Engineer: A tyrosine closes the chain of our target, ribosomal protein S6 from Prymnesiophyceae, and the binder is a nanobody modelled against that tail and the neighbouring strands.

The target sequence is: MERDLELYEILYLVDPNFSEKELDAKINFYRDFLTQLGSQVMLQNRGKRNLSYSIKGFENATYIQMLYVGNQKLVKNLNLALGRDNTILRHLTTKIRNPPQNIY

The starting nanobody is: QVQLQESGGGLVQAGDSLRLSCTTSGSIFILLRSGWFRQAPGEEREFGASISFGGSIKYADSVKGRFTISRDNAKNTVYLQMNSLKAEDTAVYYCAALVVVFDPTVRLQEYWGQGTQVTVSS

Modelled complex:
Amino acid sequence: MERDLELYEILYLVDPNFSEKELDAKINFYRDFLTQLGSQVMLQNRGKRNLSYSIKGFENATYIQMLYVGNQKLVKNLNLALGRDNTILRHLTTKIRNPPQNIY
Amino acid sequence: QVQLQESGGGLVQAGDSLRLSCTTSGSIFILLRSGWFRQAPGEEREFGASISFGGSIKYADSVKGRFTISRDNAKNTVYLQMNSLKAEDTAVYYCAALVVVFDPTVRLQEYWGQGTQVTVSS
């Protein structure tokens, strides 16, 4: 049980030429990467979008959004895995801060 | 939609123990923190205990040492072990959760259960 868990958002751009089956396999790989380490994950496929400039020769990409709970180690390891994956065009992680609530 | 379901309440004698359970279920969500509040007749609802997904725990002074909160992250279930119960612990106990949802954007929401009655007789 990790004491310093925080909420993170990661946006990653996938090769737009993947079939639906290939895309699902990619999405599940990174979801499982997180859940197998005890994380909670929410995911949305935002669909294909045109890029404002070419990335790795692509003019568009499939935009995947995940929210997950993790510590700094999990964030680092996920980012390393995405960075090594040639089918991931870009990724960006943002920490989501929680405002005070009645349940604190 | 997200739903919270309490169980485990009942009638007991002073000195007895009870264990309350609360399971969070529904659409896709992230459970950040769960807690227990209680409300005695004619009184305002008061905080009892809370626990985060990562295990950070807080207790009200009135229950510290007698109540233990825990959770099973795989089941999205939070437990309240209540030992050495006293008549003044008689109340409706409400489970509450702080949850992240997509609806239609990322939002933090508080959800509440309907409550479970705990009655401690002398």

Where do they meet?

Analyst: Numbering each chain sequentially, the binder's Ile30, Val100 and Phe102 cover a strand patch around target Met42 and Leu67. Binder Phe53 lies against target Leu5 and Val69, while binder Arg33 holds the tail at Ile103 and Tyr104. Every structure and binding effect here is a computed estimate, and none is a measurement.

Engineer: Suppose the first trial introduces Arg33Ile/Ser34Tyr/Phe102Asn. Does the nanobody become a poorer binder?

Analyst: Yes, it is predicted to be poorer. In CDR1, Arg33 hydrogen-bonds to the backbone of target Tyr104, and Ser34 grazes target Ile103. In CDR3, Phe102 covers the strand patch. The variant cannot be placed reliably, and no single substitution can be blamed.

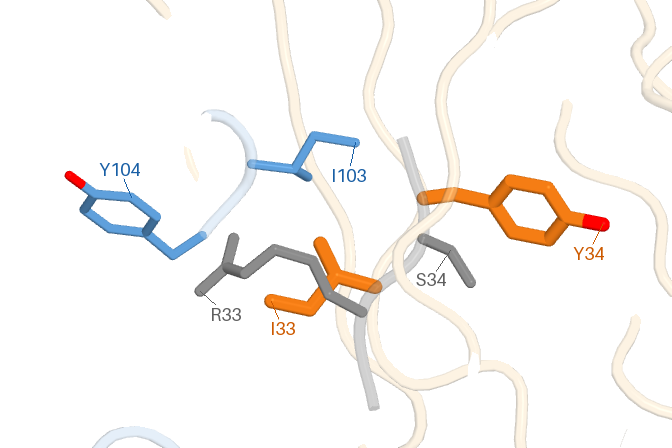
Arg33Ile/Ser34Tyr beside target Ile103 and Tyr104, with old side chains gray, new ones orange and target residues blue. Dashes in these pictures mark polar contacts in a single prediction; a bond that most other predictions lack is treated as absent in the text.

Engineer: Would one expect Gly54Arg to bind less well than the incumbent, our best design so far?

Analyst: Yes, it is predicted to bind less well. Gly54 in CDR2 only brushes the target's first few residues. Arginine adds bulk and charge there, but no dependable pose emerges to show why it hurts.

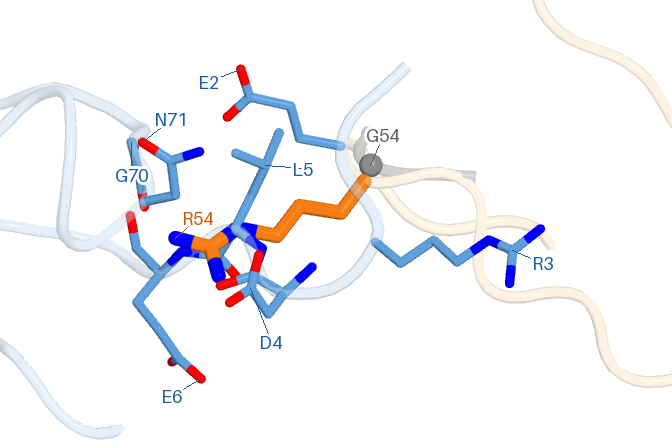
Gly54Arg laid onto the earlier pose, near target Glu2, Arg3, Leu5 and Glu6.

Engineer: Is Phe102Met a favourable change?

Analyst: No, it is predicted to be unfavourable. The ring rests on target Met42, Gln44, Gln65 and Leu67. Methionine is also hydrophobic, though more flexible; the variant's placement is too uncertain to explain the loss.

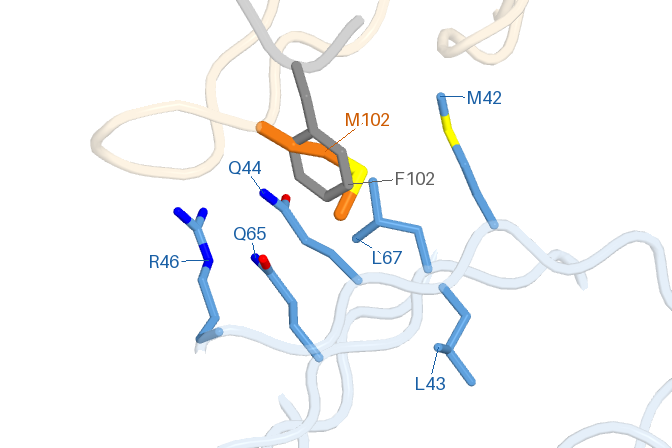
Phe102Met among target Met42, Gln44, Gln65 and Leu67.

Engineer: So if I introduce Leu31Ile/Gly54Arg/Leu108Tyr, does binding go down?

Analyst: No, predicted binding rises greatly, and this becomes the incumbent. The pose shifts. Binder Ile31 keeps the backbone hydrogen bond to target Gln40. Binder Arg54 forms a salt bridge with target Glu6 and hydrogen-bonds to Asn98 and the Leu5 backbone. In CDR3, Leu108 lay against target Asn98 and Pro99; Tyr108 meets Pro99 and Pro100 and hydrogen-bonds to the Arg97 backbone. Aromatic rings often pair well with proline. Since Gly54Arg alone was a setback, it apparently needs at least one of its companions.

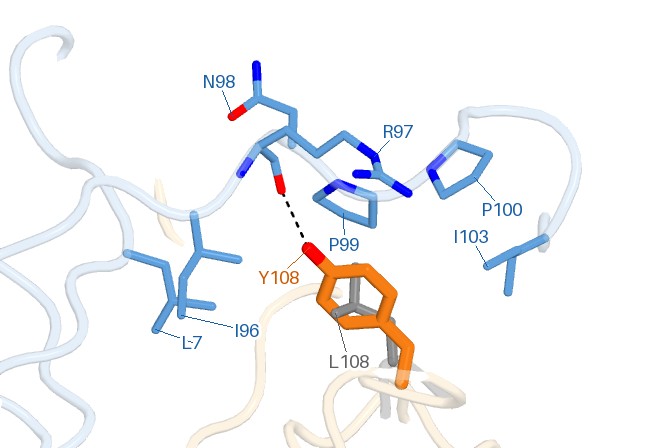
Leu108Tyr near target Arg97, Asn98, Pro99 and Pro100.

Engineer: Suppose Tyr108Ile is present. Is the binder poorer?

Analyst: Yes, far poorer by prediction, with no trustworthy pose. Isoleucine offers neither a flat ring for the target's prolines nor a hydroxyl, which suggests that hydrophobicity alone is insufficient here.

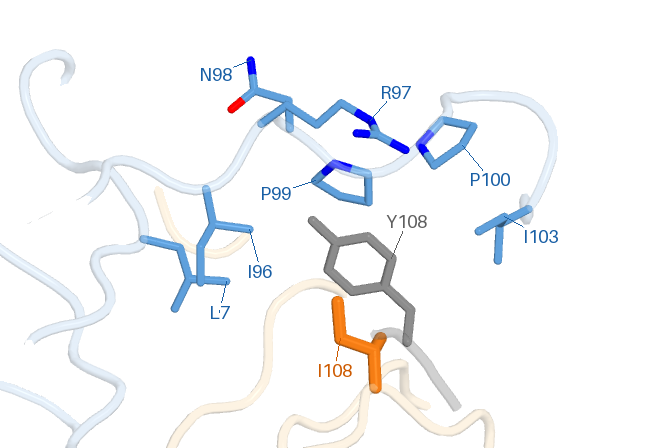
Tyr108Ile laid onto the earlier pose, near target Arg97, Pro99 and Pro100.

Engineer: Would one expect Arg33Asn/Phe53Tyr/Phe102Met to bind less well than the incumbent?

Analyst: No, comparable binding is expected, so the incumbent stays. Binder position 33 trades target Tyr104 for Gln101 and Ile103. Binder Tyr53 keeps target Leu5, Glu6 and Val69 and adds Pro99, while Met102 retains the phenylalanine's partners. Binder Arg54 loses its bond to target Asn98. Small gains and losses could be cancelling.

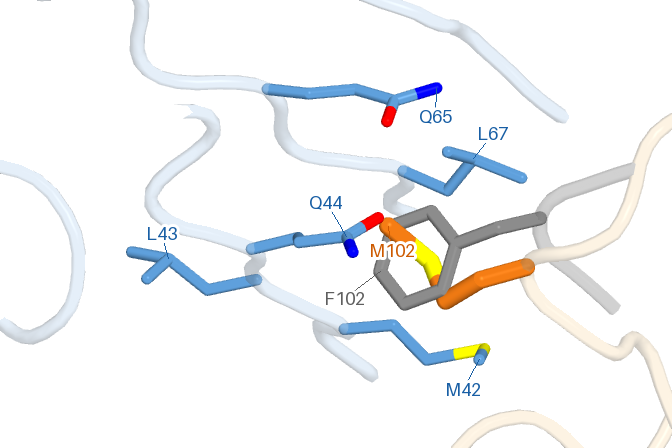
Phe102Met against target Met42, Leu43, Gln44, Gln65 and Leu67.

Engineer: Could you say whether Arg54Leu is favourable?

Analyst: It is predicted to be strongly unfavourable, and the complex no longer settles convincingly. Leucine cannot supply the salt bridge to target Glu6 or the side-chain hydrogen bonds. In this pose, the arginine appears to be a polar anchor.

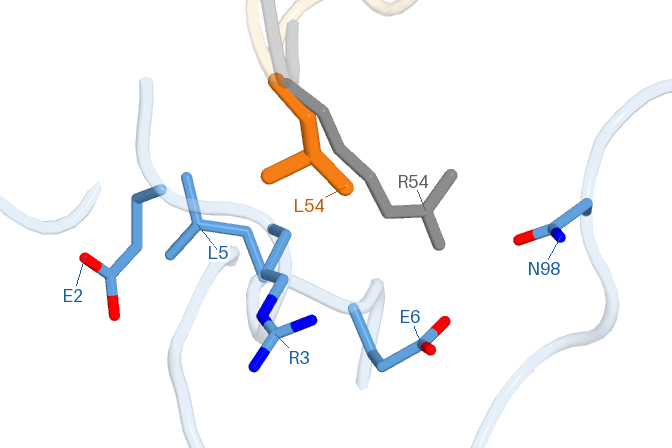
Arg54Leu laid onto the earlier pose, near target Arg3, Leu5, Glu6 and Asn98.

Engineer: If I introduce Ile31Glu, does binding drop?

Analyst: Yes, it drops in the model. The bond to target Gln40 survives, as a backbone bond can. Elsewhere, binder Phe53 leaves target Leu5 and Glu6 for Gln40, and binder Leu32 loses target Pro99, though other contacts form. The charged side chain may disturb how CDR1 and CDR2 sit.

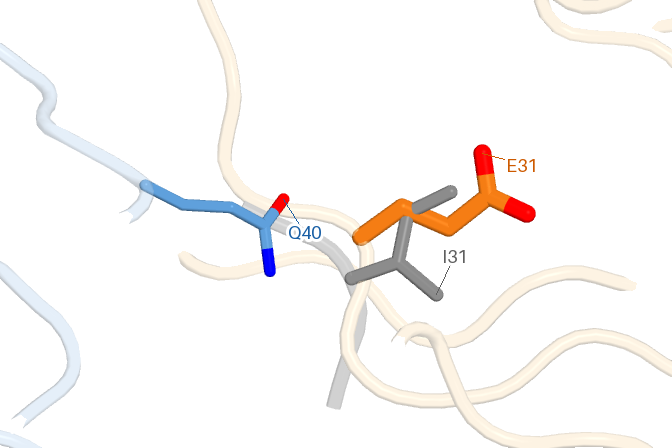
Ile31Glu beside target Gln40.

Engineer: Suppose we have Arg33Phe. Does that make a poorer binder?

Analyst: No, it is predicted to be about as good, and is not kept. Phenylalanine still lies against target Tyr104, without the hydrogen bond. Neither that bond nor the positive charge seems essential.

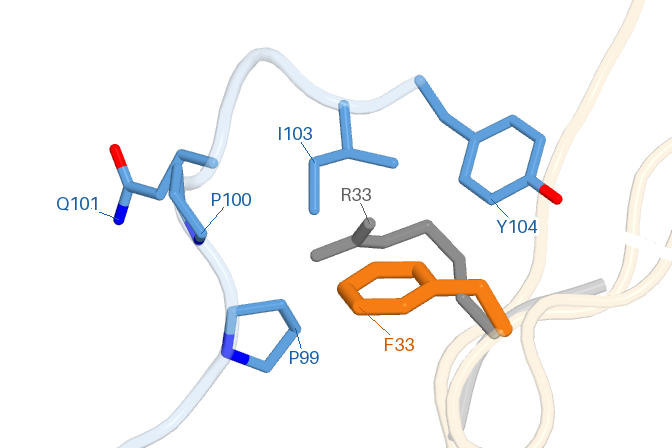
Arg33Phe near target Gln101, Ile103 and Tyr104.

Engineer: Is the Ala96Tyr variant expected to bind less well than the incumbent?

Analyst: Yes, the model predicts weaker binding. Ala96, at the base of CDR3, touches target Tyr104 and bonds to it through the backbone. Tyrosine keeps only the touch, and the pose moves. Binder Ile30 loses target Val41, Met42 and Leu67, while binder Phe29 gains Leu7, Gln40 and Val41. The ring is probably too bulky here.

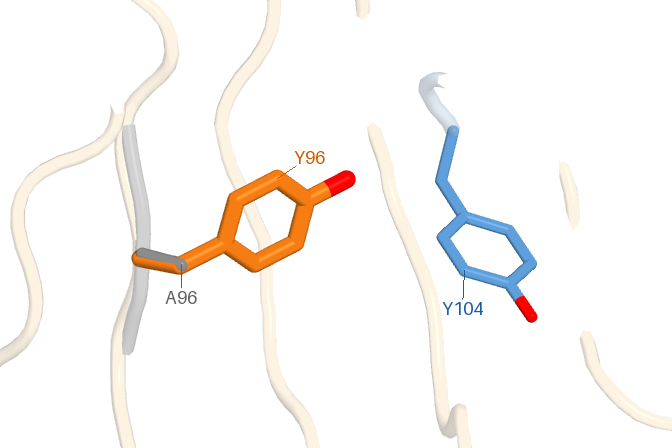
Ala96Tyr beside target Tyr104, with the old binder laid onto the new pose.

Engineer: Is Ile28Asp a favourable substitution?

Analyst: Yes, it is predicted to be favourable, and the variant becomes the incumbent. Ile28 in CDR1 rested on target Met42. Aspartate keeps that contact and adds a salt bridge to the target's Arg31, on a helix. A polar side chain plausibly suits this edge of the hydrophobic patch.

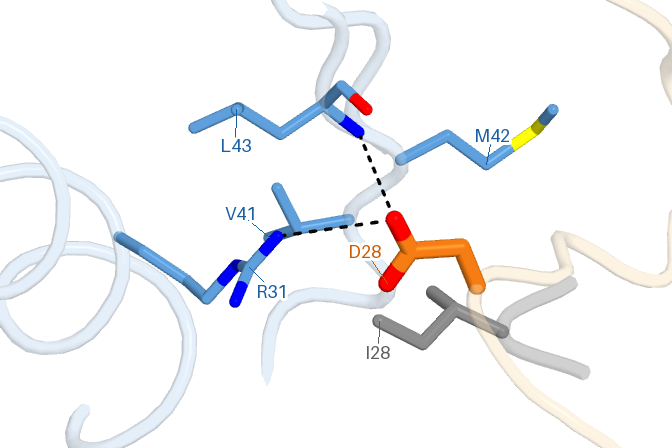
Ile28Asp near target Arg31, Val41, Met42 and Leu43.

Engineer: So with Arg33Ala, does binding go down?

Analyst: No, computed binding goes up, and this is carried forward. Position 33 gives up target Tyr104 and touches Asn102 instead. Binder Ser52 gains a hydrogen bond to target Gln101, and binder Leu32 reaches target Pro100, although binder Leu98 loses target Ile103. Since bulky phenylalanine brought no gain, a small side chain may give the tail room to settle.

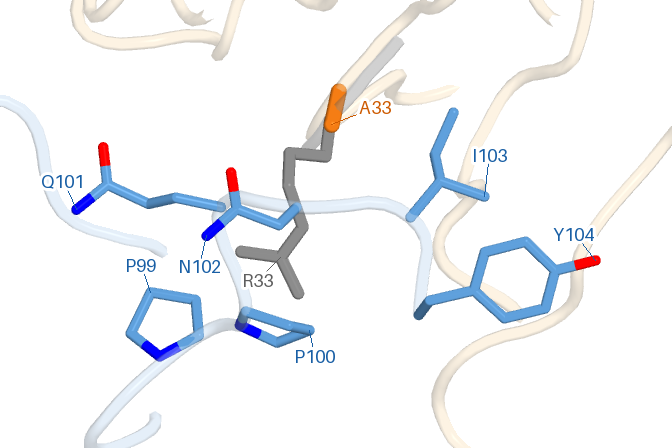
Arg33Ala beside the target's tail, from Pro99 to Tyr104.

Engineer: Suppose Tyr108Asp is added. Is the binder poorer?

Analyst: Yes, much poorer by prediction. Aspartate forms a salt bridge with target Arg97 but abandons the ring's contact with Pro100. Binder Asp28 also loses its salt bridge, and binder Ile30 slips off target Leu7 and Leu67. As with isoleucine, removing the ring seems costly, and a new charge pair does not compensate.

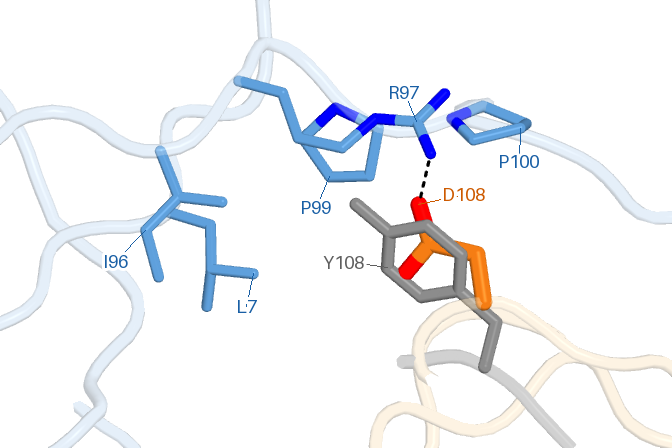
Tyr108Asp near target Arg97, Pro99 and Pro100.

Engineer: Would one expect Asp28Ser to bind less well than the incumbent?

Analyst: No, similar binding is expected, and Asp28 stays. Serine loses the salt bridge to target Arg31 and only skims Val41, Met42 and Leu43. The earlier gain may therefore owe more to replacing isoleucine with something polar than to the charge pair.

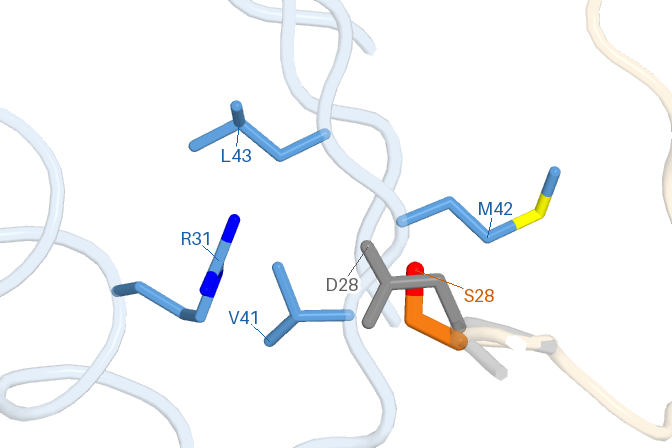
Asp28Ser near target Arg31, Val41, Met42 and Leu43.

Engineer: Is Phe102Met favourable on this incumbent?

Analyst: It is predicted to be neutral, so Phe102 remains. Methionine loses target Leu43 but keeps Met42, Gln44, Gln65 and Leu67. The same substitution hurt the starting design; perhaps an interface better anchored elsewhere depends less on this ring.

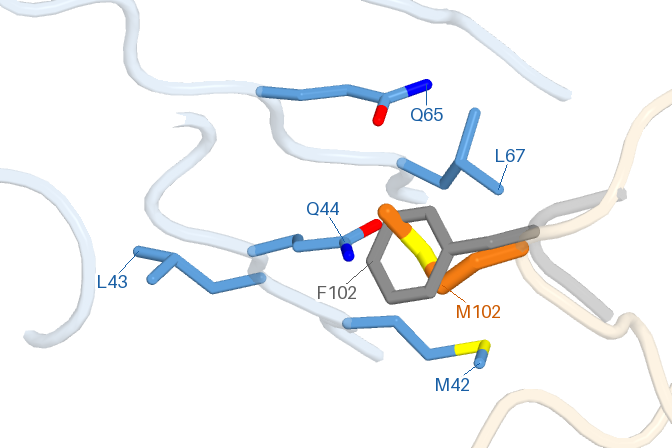
Phe102Met beside target Met42, Leu43, Gln44, Gln65 and Leu67.

Engineer: If I introduce Asp28Glu, does binding fall?

Analyst: No, modelled binding holds steady, and the incumbent stands. The longer acid keeps the salt bridge to target Arg31 and exchanges the Met42 contact for a hydrogen bond to the Leu43 backbone. That fits a position tolerant of different polar side chains.

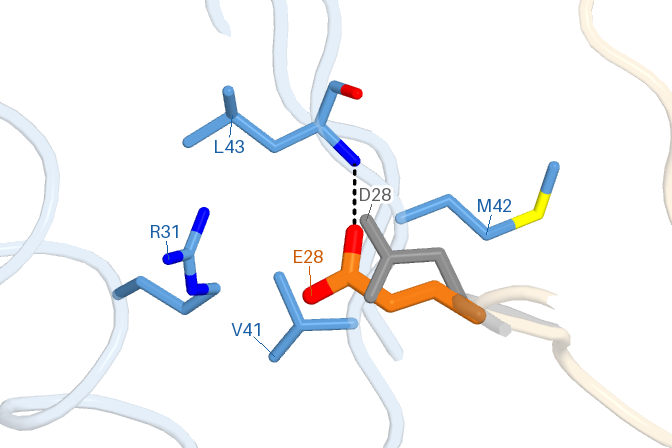
Asp28Glu near target Arg31, Met42 and Leu43.

Engineer: Suppose Leu32Ile is present. Does the nanobody become a poorer binder?

Analyst: No, it is predicted to be about as good, so Leu32 stays. In CDR1, isoleucine adds target Pro99 to the existing Pro100 contact, but binder Ser52, Phe53 and Arg54 lose target Gln101. With small gains elsewhere, the exchange looks even.

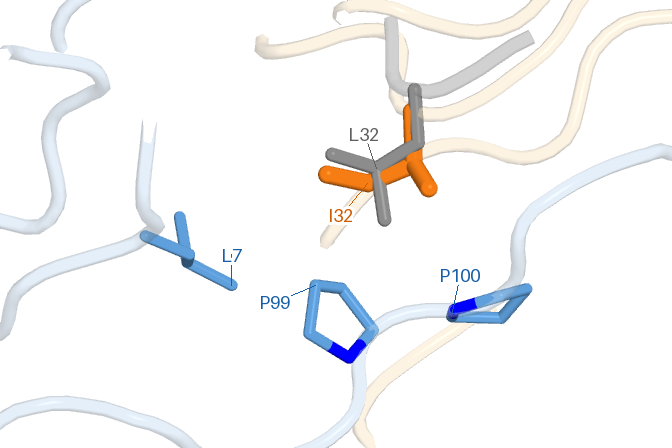
Leu32Ile near target Leu7, Pro99 and Pro100.

Engineer: Which design comes out best overall?

Analyst: The one carrying Ile28Asp/Leu31Ile/Arg33Ala/Gly54Arg/Leu108Tyr. It is predicted to bind far better than the start, with a confidently modelled interface.

Its sequence is: QVQLQESGGGLVQAGDSLRLSCTTSGSDFIILASGWFRQAPGEEREFGASISFRGSIKYADSVKGRFTISRDNAKNTVYLQMNSLKAEDTAVYYCAALVVVFDPTVRYQEYWGQGTQVTVSS

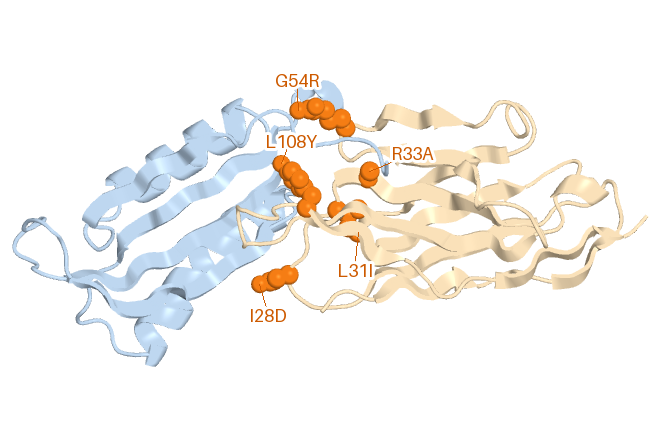
The whole final complex, with the target pale blue, the binder pale orange and side chains that differ from the start as orange spheres.

Engineer: What does this target want from a binder?

Analyst: The predictions favour hydrophobic cover over the strand patch at target Leu7, Met42 and Leu67, supplied by binder Ile30, Val100 and Phe102, with methionine tolerated at 102 in the improved design. They favour two anchors together: binder Arg54 against target Glu6 and the Leu5 backbone, and binder Tyr108 against target Pro100. Binder Phe53 sits beside the first, on target Leu5 and Val69.

Near the tail, alanine is favoured at binder positions 33 and 96. Position 28 prefers a polar residue, not necessarily charged, while isoleucine serves at 31 and either leucine or isoleucine at 32. The predictions argue against leucine at 54, isoleucine or aspartate at 108, glutamate at 31 and tyrosine at 96. They also warn against judging a substitution outside its setting, since Arg54 helps only in the company of other changes.